# Changing a minibinder against a HEAT repeat protein

The target was a HEAT repeat domain-containing protein from Hyphomicrobiales.

Target sequence: MKQAGSAATQVELARRAHVTELFNRAAGQLGDGQLEVRLAAIYVLREIGRDFPDLADPVFELLQAHLRERRSRYEESEPPIDVRAIVETLRMRIAADEPSGEF

Starting binder sequence: MKVDIDVFYLIILVTKQDFKKIVEAGSKDLLKELKTLIRDFMKYKRRFKREMDLEDPEARELLKRFKKLEKAMKKEYEEEKEKEKEKQ

Predicted structure:
């Protein structure tokens, strides 16, 4: 088992472990009582989904699940700002799901 | 990709609200088309209770219509912004 199958491989594994830890922490922060904490978590999750394509679907599912549990908050005519931030994040992911990629 | 149906409905509504805030009532055609899309989506929603599979042809058509409207609304916003700059 070689050490360094490559140094680049070791760095990538450490980076992914760190991102997974960050994802789990942000997921817990989505339910925080403070709006600022929830917003930060949403934006962290947005960046994770952009920078790590294999986590894009987990991020999408997490944010959807969060909205499902908070249905009363988005039935209003003016959804709260954290709900709007999640909606924008989901919309960006859906828009990126192109059937052919033609422009 | 699968999207919770109530979540997709919320996405459409927020997009509509944002468009109305940015563009005065000058683009009644785009707002009417978005209202028609919402009505067609509600018909789809009654048939499928939980998830919208974006690989399903009917769901893809609804998504395609939404993306076209979103693009048109963004273009109109940019055109309104340019007109305001020229009046200044």
């Amino acid at each position: 088992m070689k050490q360094a199958g490559s140094a680049a491989t070791q760095v990538e594994l450490a980076r992914r472990a760190h991102v997974t830890e960050l994802f789990n922490r942000a997921a817990g922060q989505l339910g925080d009582g403070q709006l600022e904490v929830r917003l930060a978590a949403i934006y962290v999750l947005r960046e994770i989904g952009r920078d790590f394509p294999d986590l894009a679907d987990p991020v999408f599912e997490l944010l959807q699940a969060h909205l499902r549990e908070r249905r009363s908050r988005y039935e209003e005519s003016e959804p709260p700002i954290d709900v709007r931030a999640i909606v924008e994040t989901l919309r960006m992911r859906i828009a990126a799901d192109e059937p052919s990629g033609e422009f | 990709m699968k999207v919770d149906i109530d979540v997709f409905y919320l996405i459409i509504l927020v997009t509509k609200q944002d468009f109305k805030k940015i563009v005065e009532a000058g683009s009644k055609d785009l707002l009417k088309e978005l209202k028609t899309l919402i009505r067609d989506f509600m018909k789809y929603k009654r048939r499928f209770k939980r998830e919208m599979d974006l690989e399903d042809p009917e769901a893809r058509e609804l998504l395609k219509r939404f993306k076209k409207l979103e693009k048109a609304m963004k273009k109109e916003y940019e055109e309104e912004k340019e007109k305001e700059k020229e009046k200044q």

All structures, and all judgments of whether a change helped, hurt or preserved binding, were computed rather than measured.

1. The first mutant combined L10M and L63F. In binder helix 1, L10 lay against target L67, Y74 and V87; in helix 3, L63 touched target I94. Modelled in the complex, the mutant seemed no different as a binder, so the starting sequence remained the working design. M10 traded target V87 for R71, and F63 added target E98, suggesting that both sites tolerated other hydrophobic shapes.

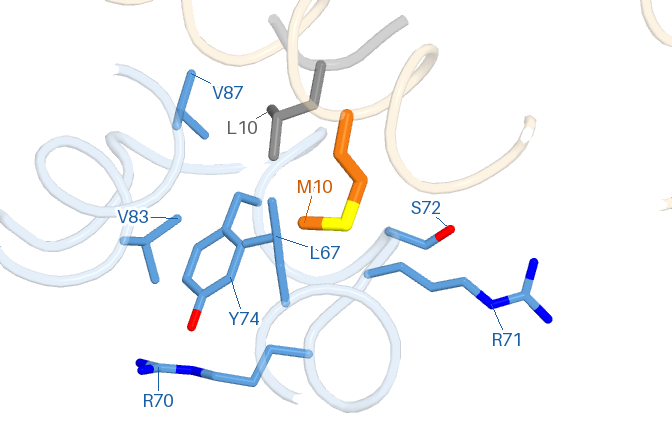
L10M near target L67, R71, Y74 and V87, with the old side chain gray, the new one orange and target residues blue. Throughout, dashed lines are the polar contacts of just the one model drawn; only those that persist from model to model count as bonds in the text.

2. Next came D4F and F66L. Loop residue D4 formed a salt bridge with target R68 and a backbone hydrogen bond to target Q64; F66, in helix 3, had no steady contact. Given these changes, binding was expected to diminish. F4 kept the hydrogen bond but could not pair with arginine, a plausible cost even though binder D6 took over the bridge.

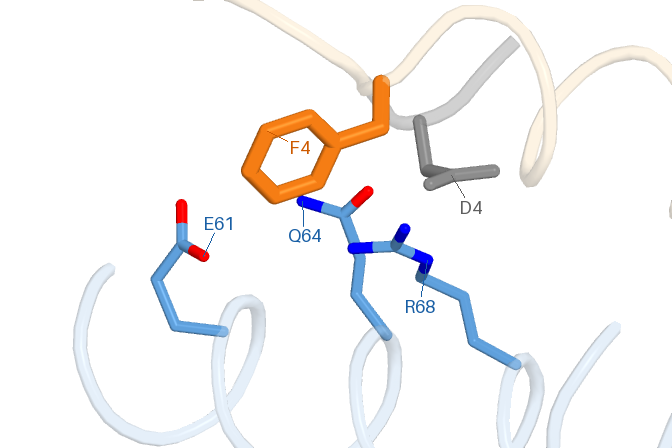
D4F beside target E61, Q64 and R68.

3. K2M changed a loop residue that grazed target F60, E61 and Q64, while L10Y replaced the leucine against target L67, Y74 and V87. Predicted engagement was comparable to the working design's, and neither change was kept. M2 stayed peripheral, and Y10 added target R71, E75 and V83, apparently without net benefit.

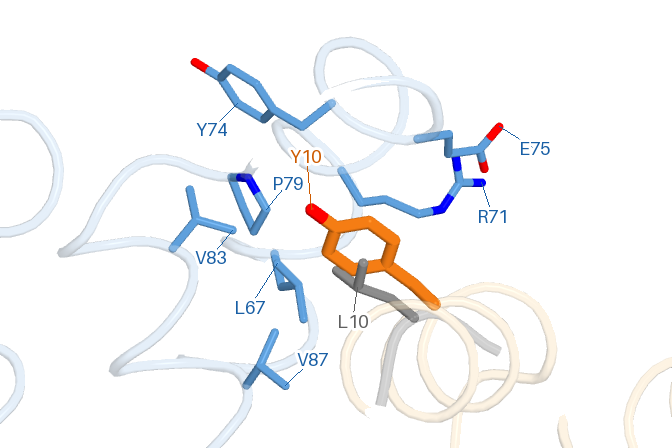
L10Y among target L67, R71, Y74, E75, V83 and V87.

4. I11K and Q17H both fell in helix 1, where I11 rested on target V87 and R91, and Q17 skimmed target S77, P79 and R84. The mutant was expected to bind far more weakly than the working design. It could not be placed reliably on the target. Burying a positive charge beside valine and arginine was a likely cause, though Q17H may have contributed.

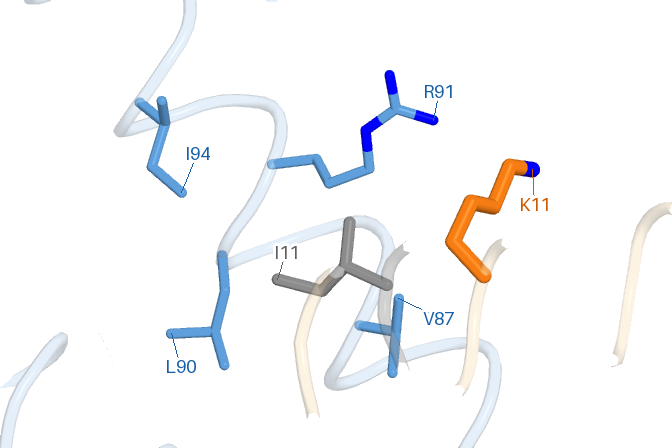
I11K with target V87, L90, R91 and I94.

5. L10I was paired with K67S. L10 touched target L67, Y74 and V87, while K67, in helix 3, brushed target I94, A95 and E98. The modelled mutant seemed a stronger binder and became the working design. I10 met target L67, R71 and Y74, S67 grazed target E102 and F103, and binder F8 and L63 gained contact with F103. A smaller residue at 67 may have eased the fit, but neither change was tested alone.

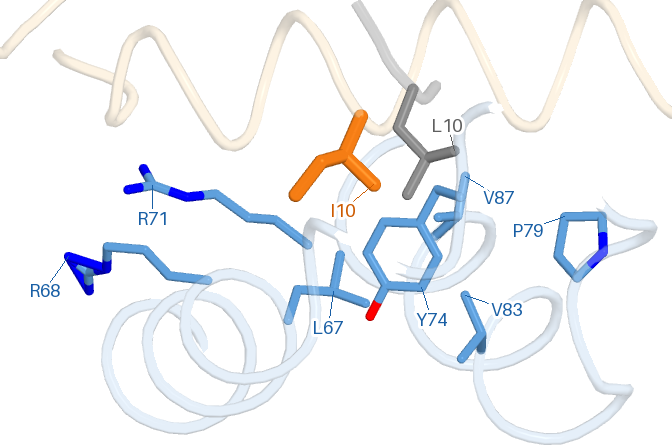
L10I near target L67, R71, Y74 and V87.

6. M1N and D4Q altered the opening loop, where M1 nestled against target F60, R93, I94 and D97, and D4 held target Q64 and R68. With these changes, greatly diminished binding was predicted. No dependable arrangement of the complex emerged, perhaps because a hydrophobic anchor and a charge pair were removed together.

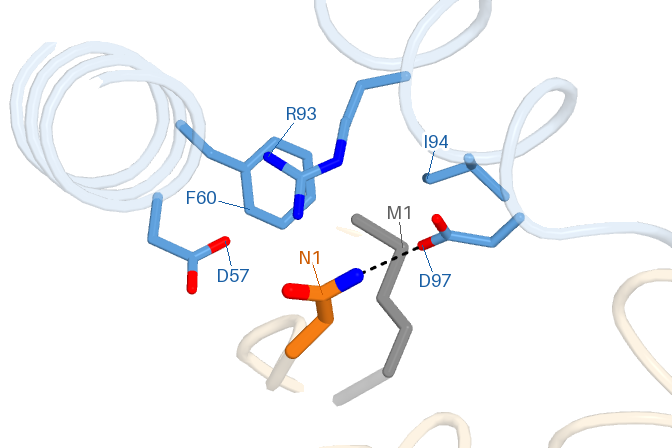
M1N with target F60, R93, I94 and D97.

7. D18E lengthened a helix 1 residue that formed a salt bridge with target R84, and K75E reversed a helix 3 charge with no steady partner. Predicted engagement improved, and both changes joined the working design. E18 only grazed target R84 and E75 remained free, while binder F8 and L63 gained target I94. The changed residues' own contacts did not explain the improvement.

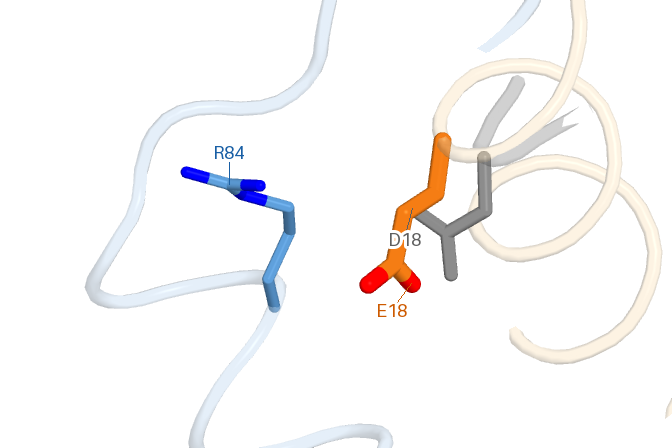
D18E beside target R84.

8. Q17K came with E76A. Q17 touched target E75 and P79 and hydrogen-bonded to the former's backbone; binder E76, in helix 3, made no lasting contact. Binding was expected to be on par with the working design, which stayed unchanged. The binder shifted, and K17 formed a salt bridge with target E78, possibly offset by binder M1 leaving target I94 and D97.

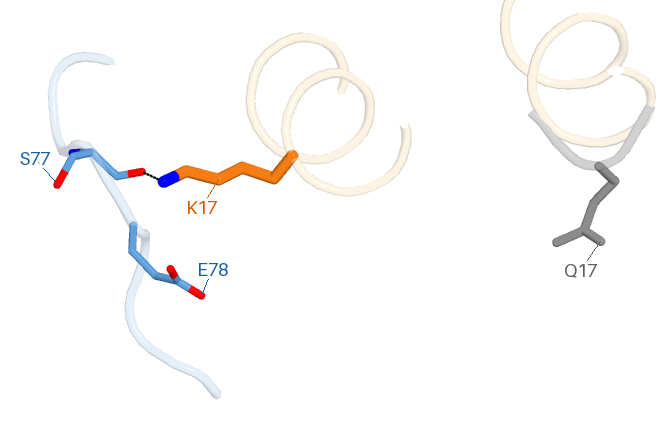
Q17K near target S77 and E78, with the old binder laid onto the new pose.

9. Q17K was then combined with S67K. Q17 contacted target E75 and P79, and S67 just reached target E98. In the modelled complex, this seemed a weaker binder. K17 hydrogen-bonded to the target backbone at E75 and S77, while K67 touched target A95 and paired with E98. Since the previous Q17K mutant was neutral, suspicion fell on K67, despite its salt bridge.

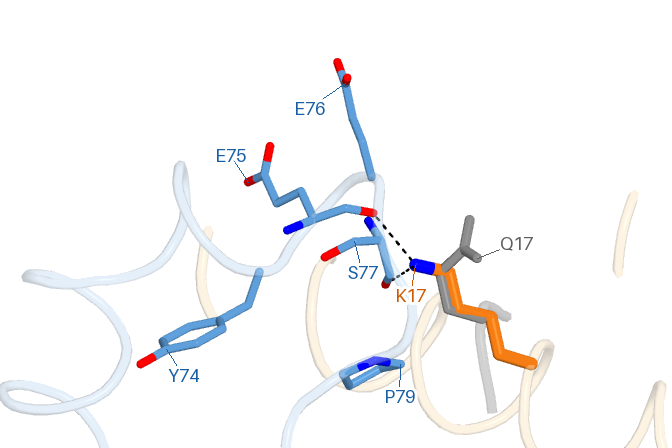
Q17K beside target E75, S77 and P79.

10. K2E and D4P changed the loop where K2 brushed target F60 and D4 bonded to target Q64 and R68. Given this pair, binding was expected to drop sharply. E2 had no steady contact, and P4 only skimmed the target. Proline has neither a charge nor a backbone NH, which probably explained the loss of both bonds.

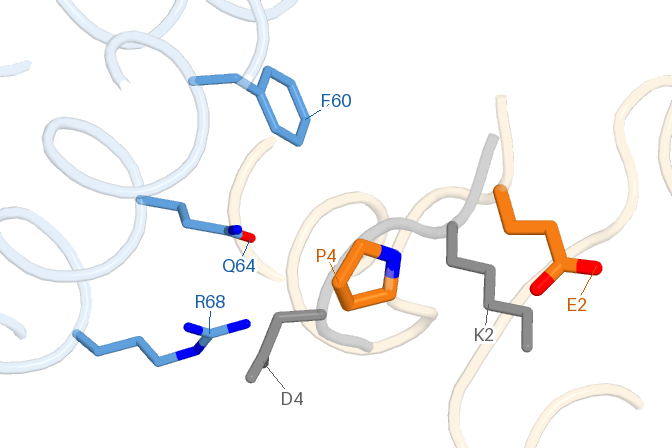
D4P and K2E with target F60, Q64 and R68.

11. I5P altered a residue at the start of helix 1 with no steady contact, and L54M a loop residue that grazed target I94. Computed engagement improved, and both were carried forward. P5 stayed off the target, M54 brushed target D97, E98 and P99, and binder K2 gained a backbone hydrogen bond to target Q64. Proline often suits a helix's first turn and may have steadied the adjacent loop, though M54's share was unknown.

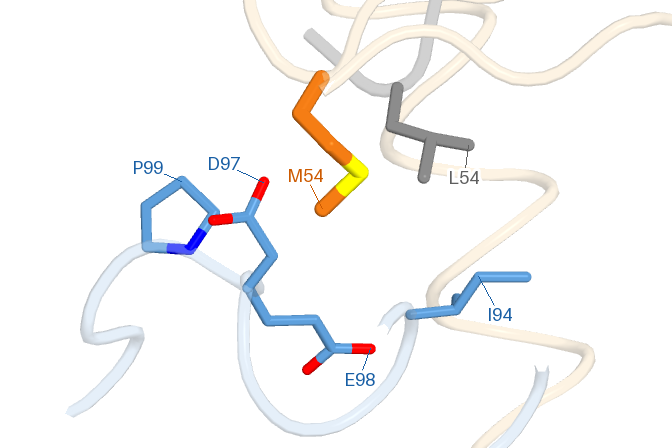
L54M near target I94, D97, E98 and P99.

12. V3I was tried with S67K. Loop residue V3 sat against target F60 and I94, while S67 lightly touched target I94, A95 and E98. The mutant was predicted to bind much more weakly than the working design. I3 kept the same partners, K67 hydrogen-bonded to the backbone of target I94, and binder R60 lost target P99. Two larger side chains may have crowded I94.

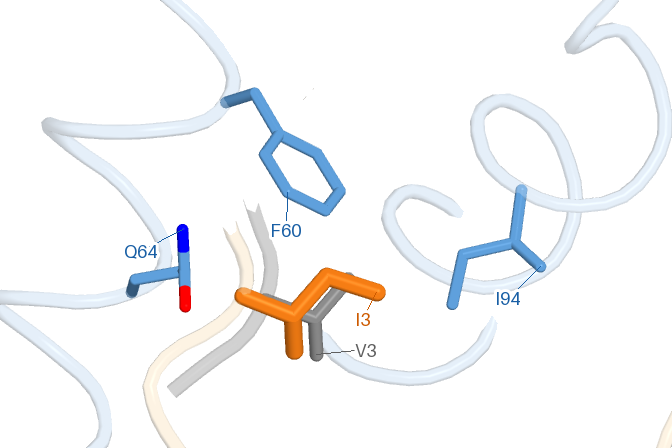
V3I beside target F60, Q64 and I94.

13. V3I next accompanied E76A, changing the valine on target F60 and I94 and a glutamate outside the interface. Modelled with the target, the mutant seemed a weaker binder. I3 retained both contacts, but the binder shifted: its M1 lost target I94 and D97, and its I11 lost target V87. Even one extra carbon may have been hard to accommodate.

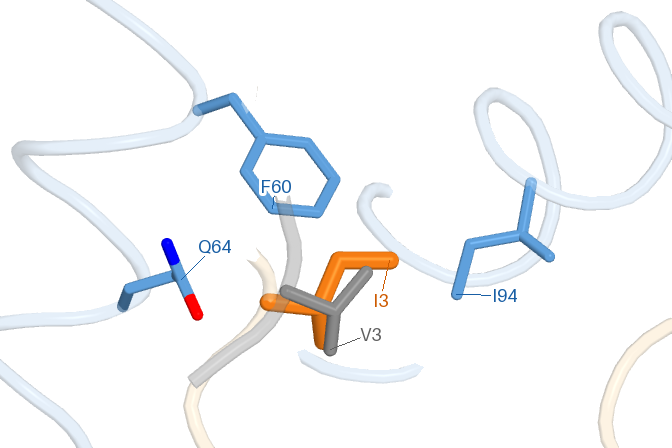
V3I with target F60, Q64 and I94.

14. V3I was also paired with T36K. V3 touched target F60 and I94; T36, in helix 2, had no stable contact. Given these changes, diminished binding was expected. K36 found no partner, and the binder again shifted, with the same losses at M1 and I11. The recurring pattern pointed toward V3I.

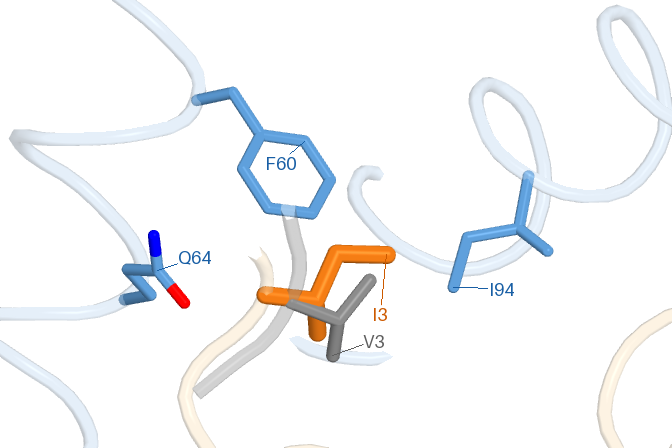
V3I near target F60, Q64 and I94.

15. M52L changed a loop residue with no steady contact, and S67K replaced the serine skimming target I94, A95 and E98. Predicted engagement was greatly reduced. L52 stayed clear, while K67 lay against target I94 and A95 and formed a salt bridge with E98. Confining a long, charged side chain there may have cost more than the bridge returned.

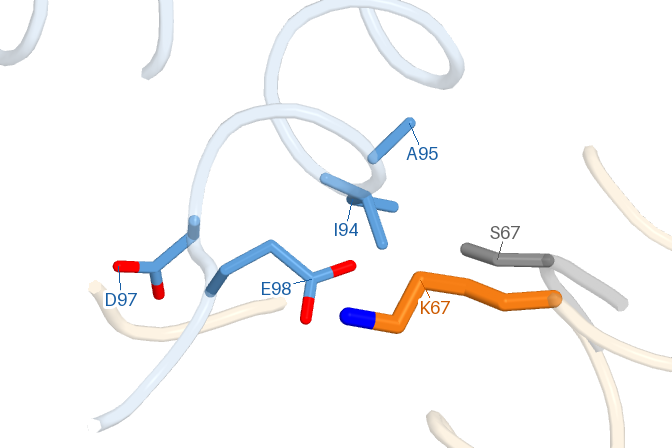
S67K among target I94, A95, D97 and E98.

16. I10F and F66Y enlarged residues that by now touched target Y74 and R91, respectively. The mutant was expected to bind more weakly than the working design. F10 spread across target L67, R71, Y74, P79, V83 and V87, and Y66 hydrogen-bonded to target R91. However, binder V3, I11 and V14 each lost a partner, so the added bulk may have displaced more useful packing.

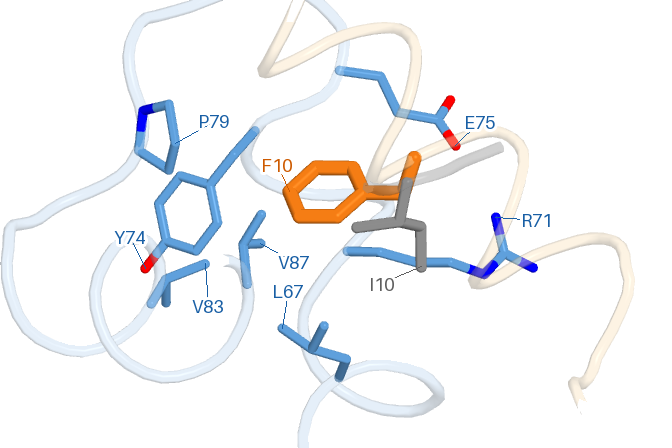
I10F among target L67, R71, Y74, P79, V83 and V87.

17. T15L came with E51D. T15, in helix 1, touched and hydrogen-bonded to target R91; loop residue E51 lay near the like-charged target E61. The modelled mutant seemed a far weaker binder. D51 had no steady contact, and L15 scarcely reached R91. Losing the threonine hydroxyl plausibly outweighed any relief from repulsion.

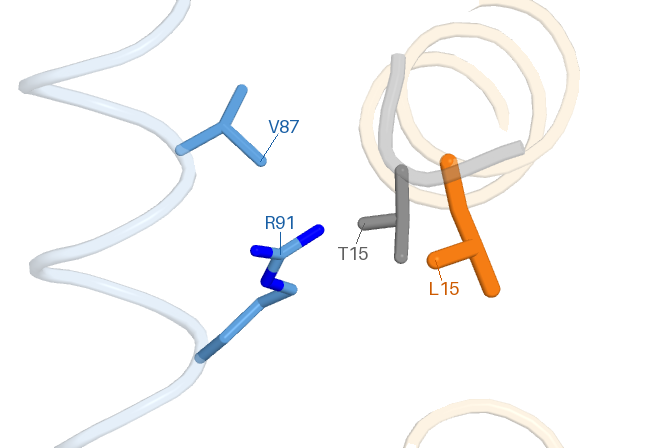
T15L beside target V87 and R91.

18. Q17T shortened the residue resting on target P79, and E51M removed the charge near target E61. With both, binding was expected to fall steeply. T17 met target E78, M51 had no partner, and the binder shifted, taking its I11 off target V87 and L90. That lost hydrophobic packing may have been responsible.

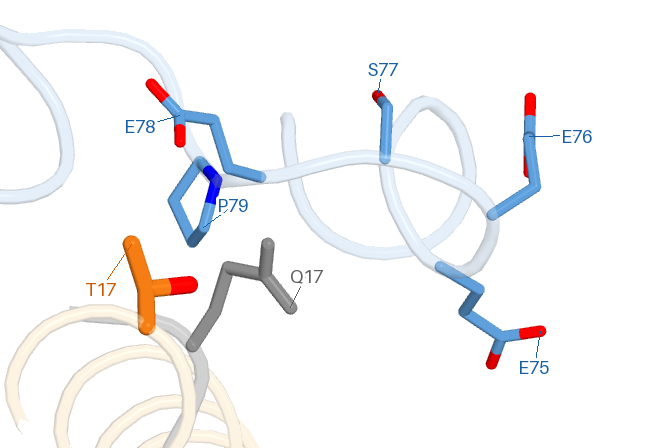
Q17T near target E78 and P79.

19. V7T was combined with S67Y. V7, in helix 1, leaned on target Q64 and R68, and S67 grazed target I94, A95 and E98. Computed engagement fell far below the working design's. T7 hydrogen-bonded to Q64 but left R68, and binder K2 lost its bond to Q64. Y67 touched target I94, A95 and F103 and bonded to the backbone of target R91. Polarity at 7, bulk at 67, or both may have been costly.

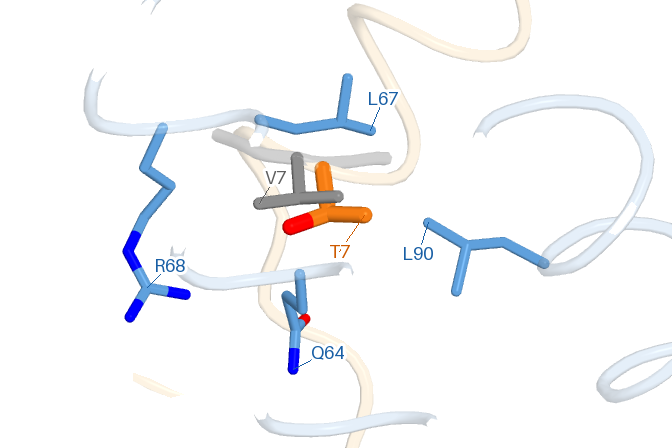
V7T with target Q64, L67, R68 and L90.

The best design was mutant 11, carrying I5P, L10I, D18E, L54M, K67S and K75E. It was predicted to bind far better than the start, with a confidently modelled interface.

Final sequence: MKVDPDVFYIIILVTKQEFKKIVEAGSKDLLKELKTLIRDFMKYKRRFKREMDMEDPEARELLKRFSKLEKAMKEEYEEEKEKEKEKQ

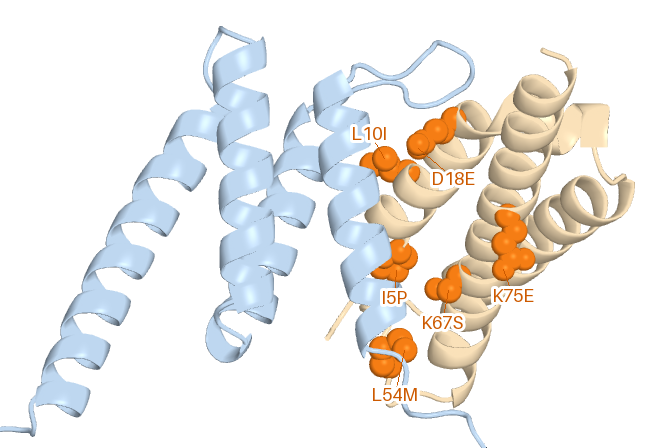
The final complex, with the target pale blue, the binder pale orange and side chains that differ from the start as orange spheres.

Because changes came in pairs, preferences at single positions remained inferences. In the binder's opening loop, the predictions favored hydrophobic M1 and compact V3 against target F60 and I94, and acidic D4 at target Q64 and R68. Along helix 1, they favored aliphatic side chains: V7 on target Q64 and R68, I10 on target Y74, and I11 and V14 around target V87. Target R91 was surrounded by a hydrogen bond from binder T15, packing from F66, and salt bridges from E18 and E70. A small serine was preferred at binder position 67.

The predictions argued against a charge at binder position 11, leucine at 15, replacing D4, and enlarging 3 or 67, while aromatic residues at 10 brought no evident gain. Overall, they favored preserving the loop and helix 1 anchors over adding contacts.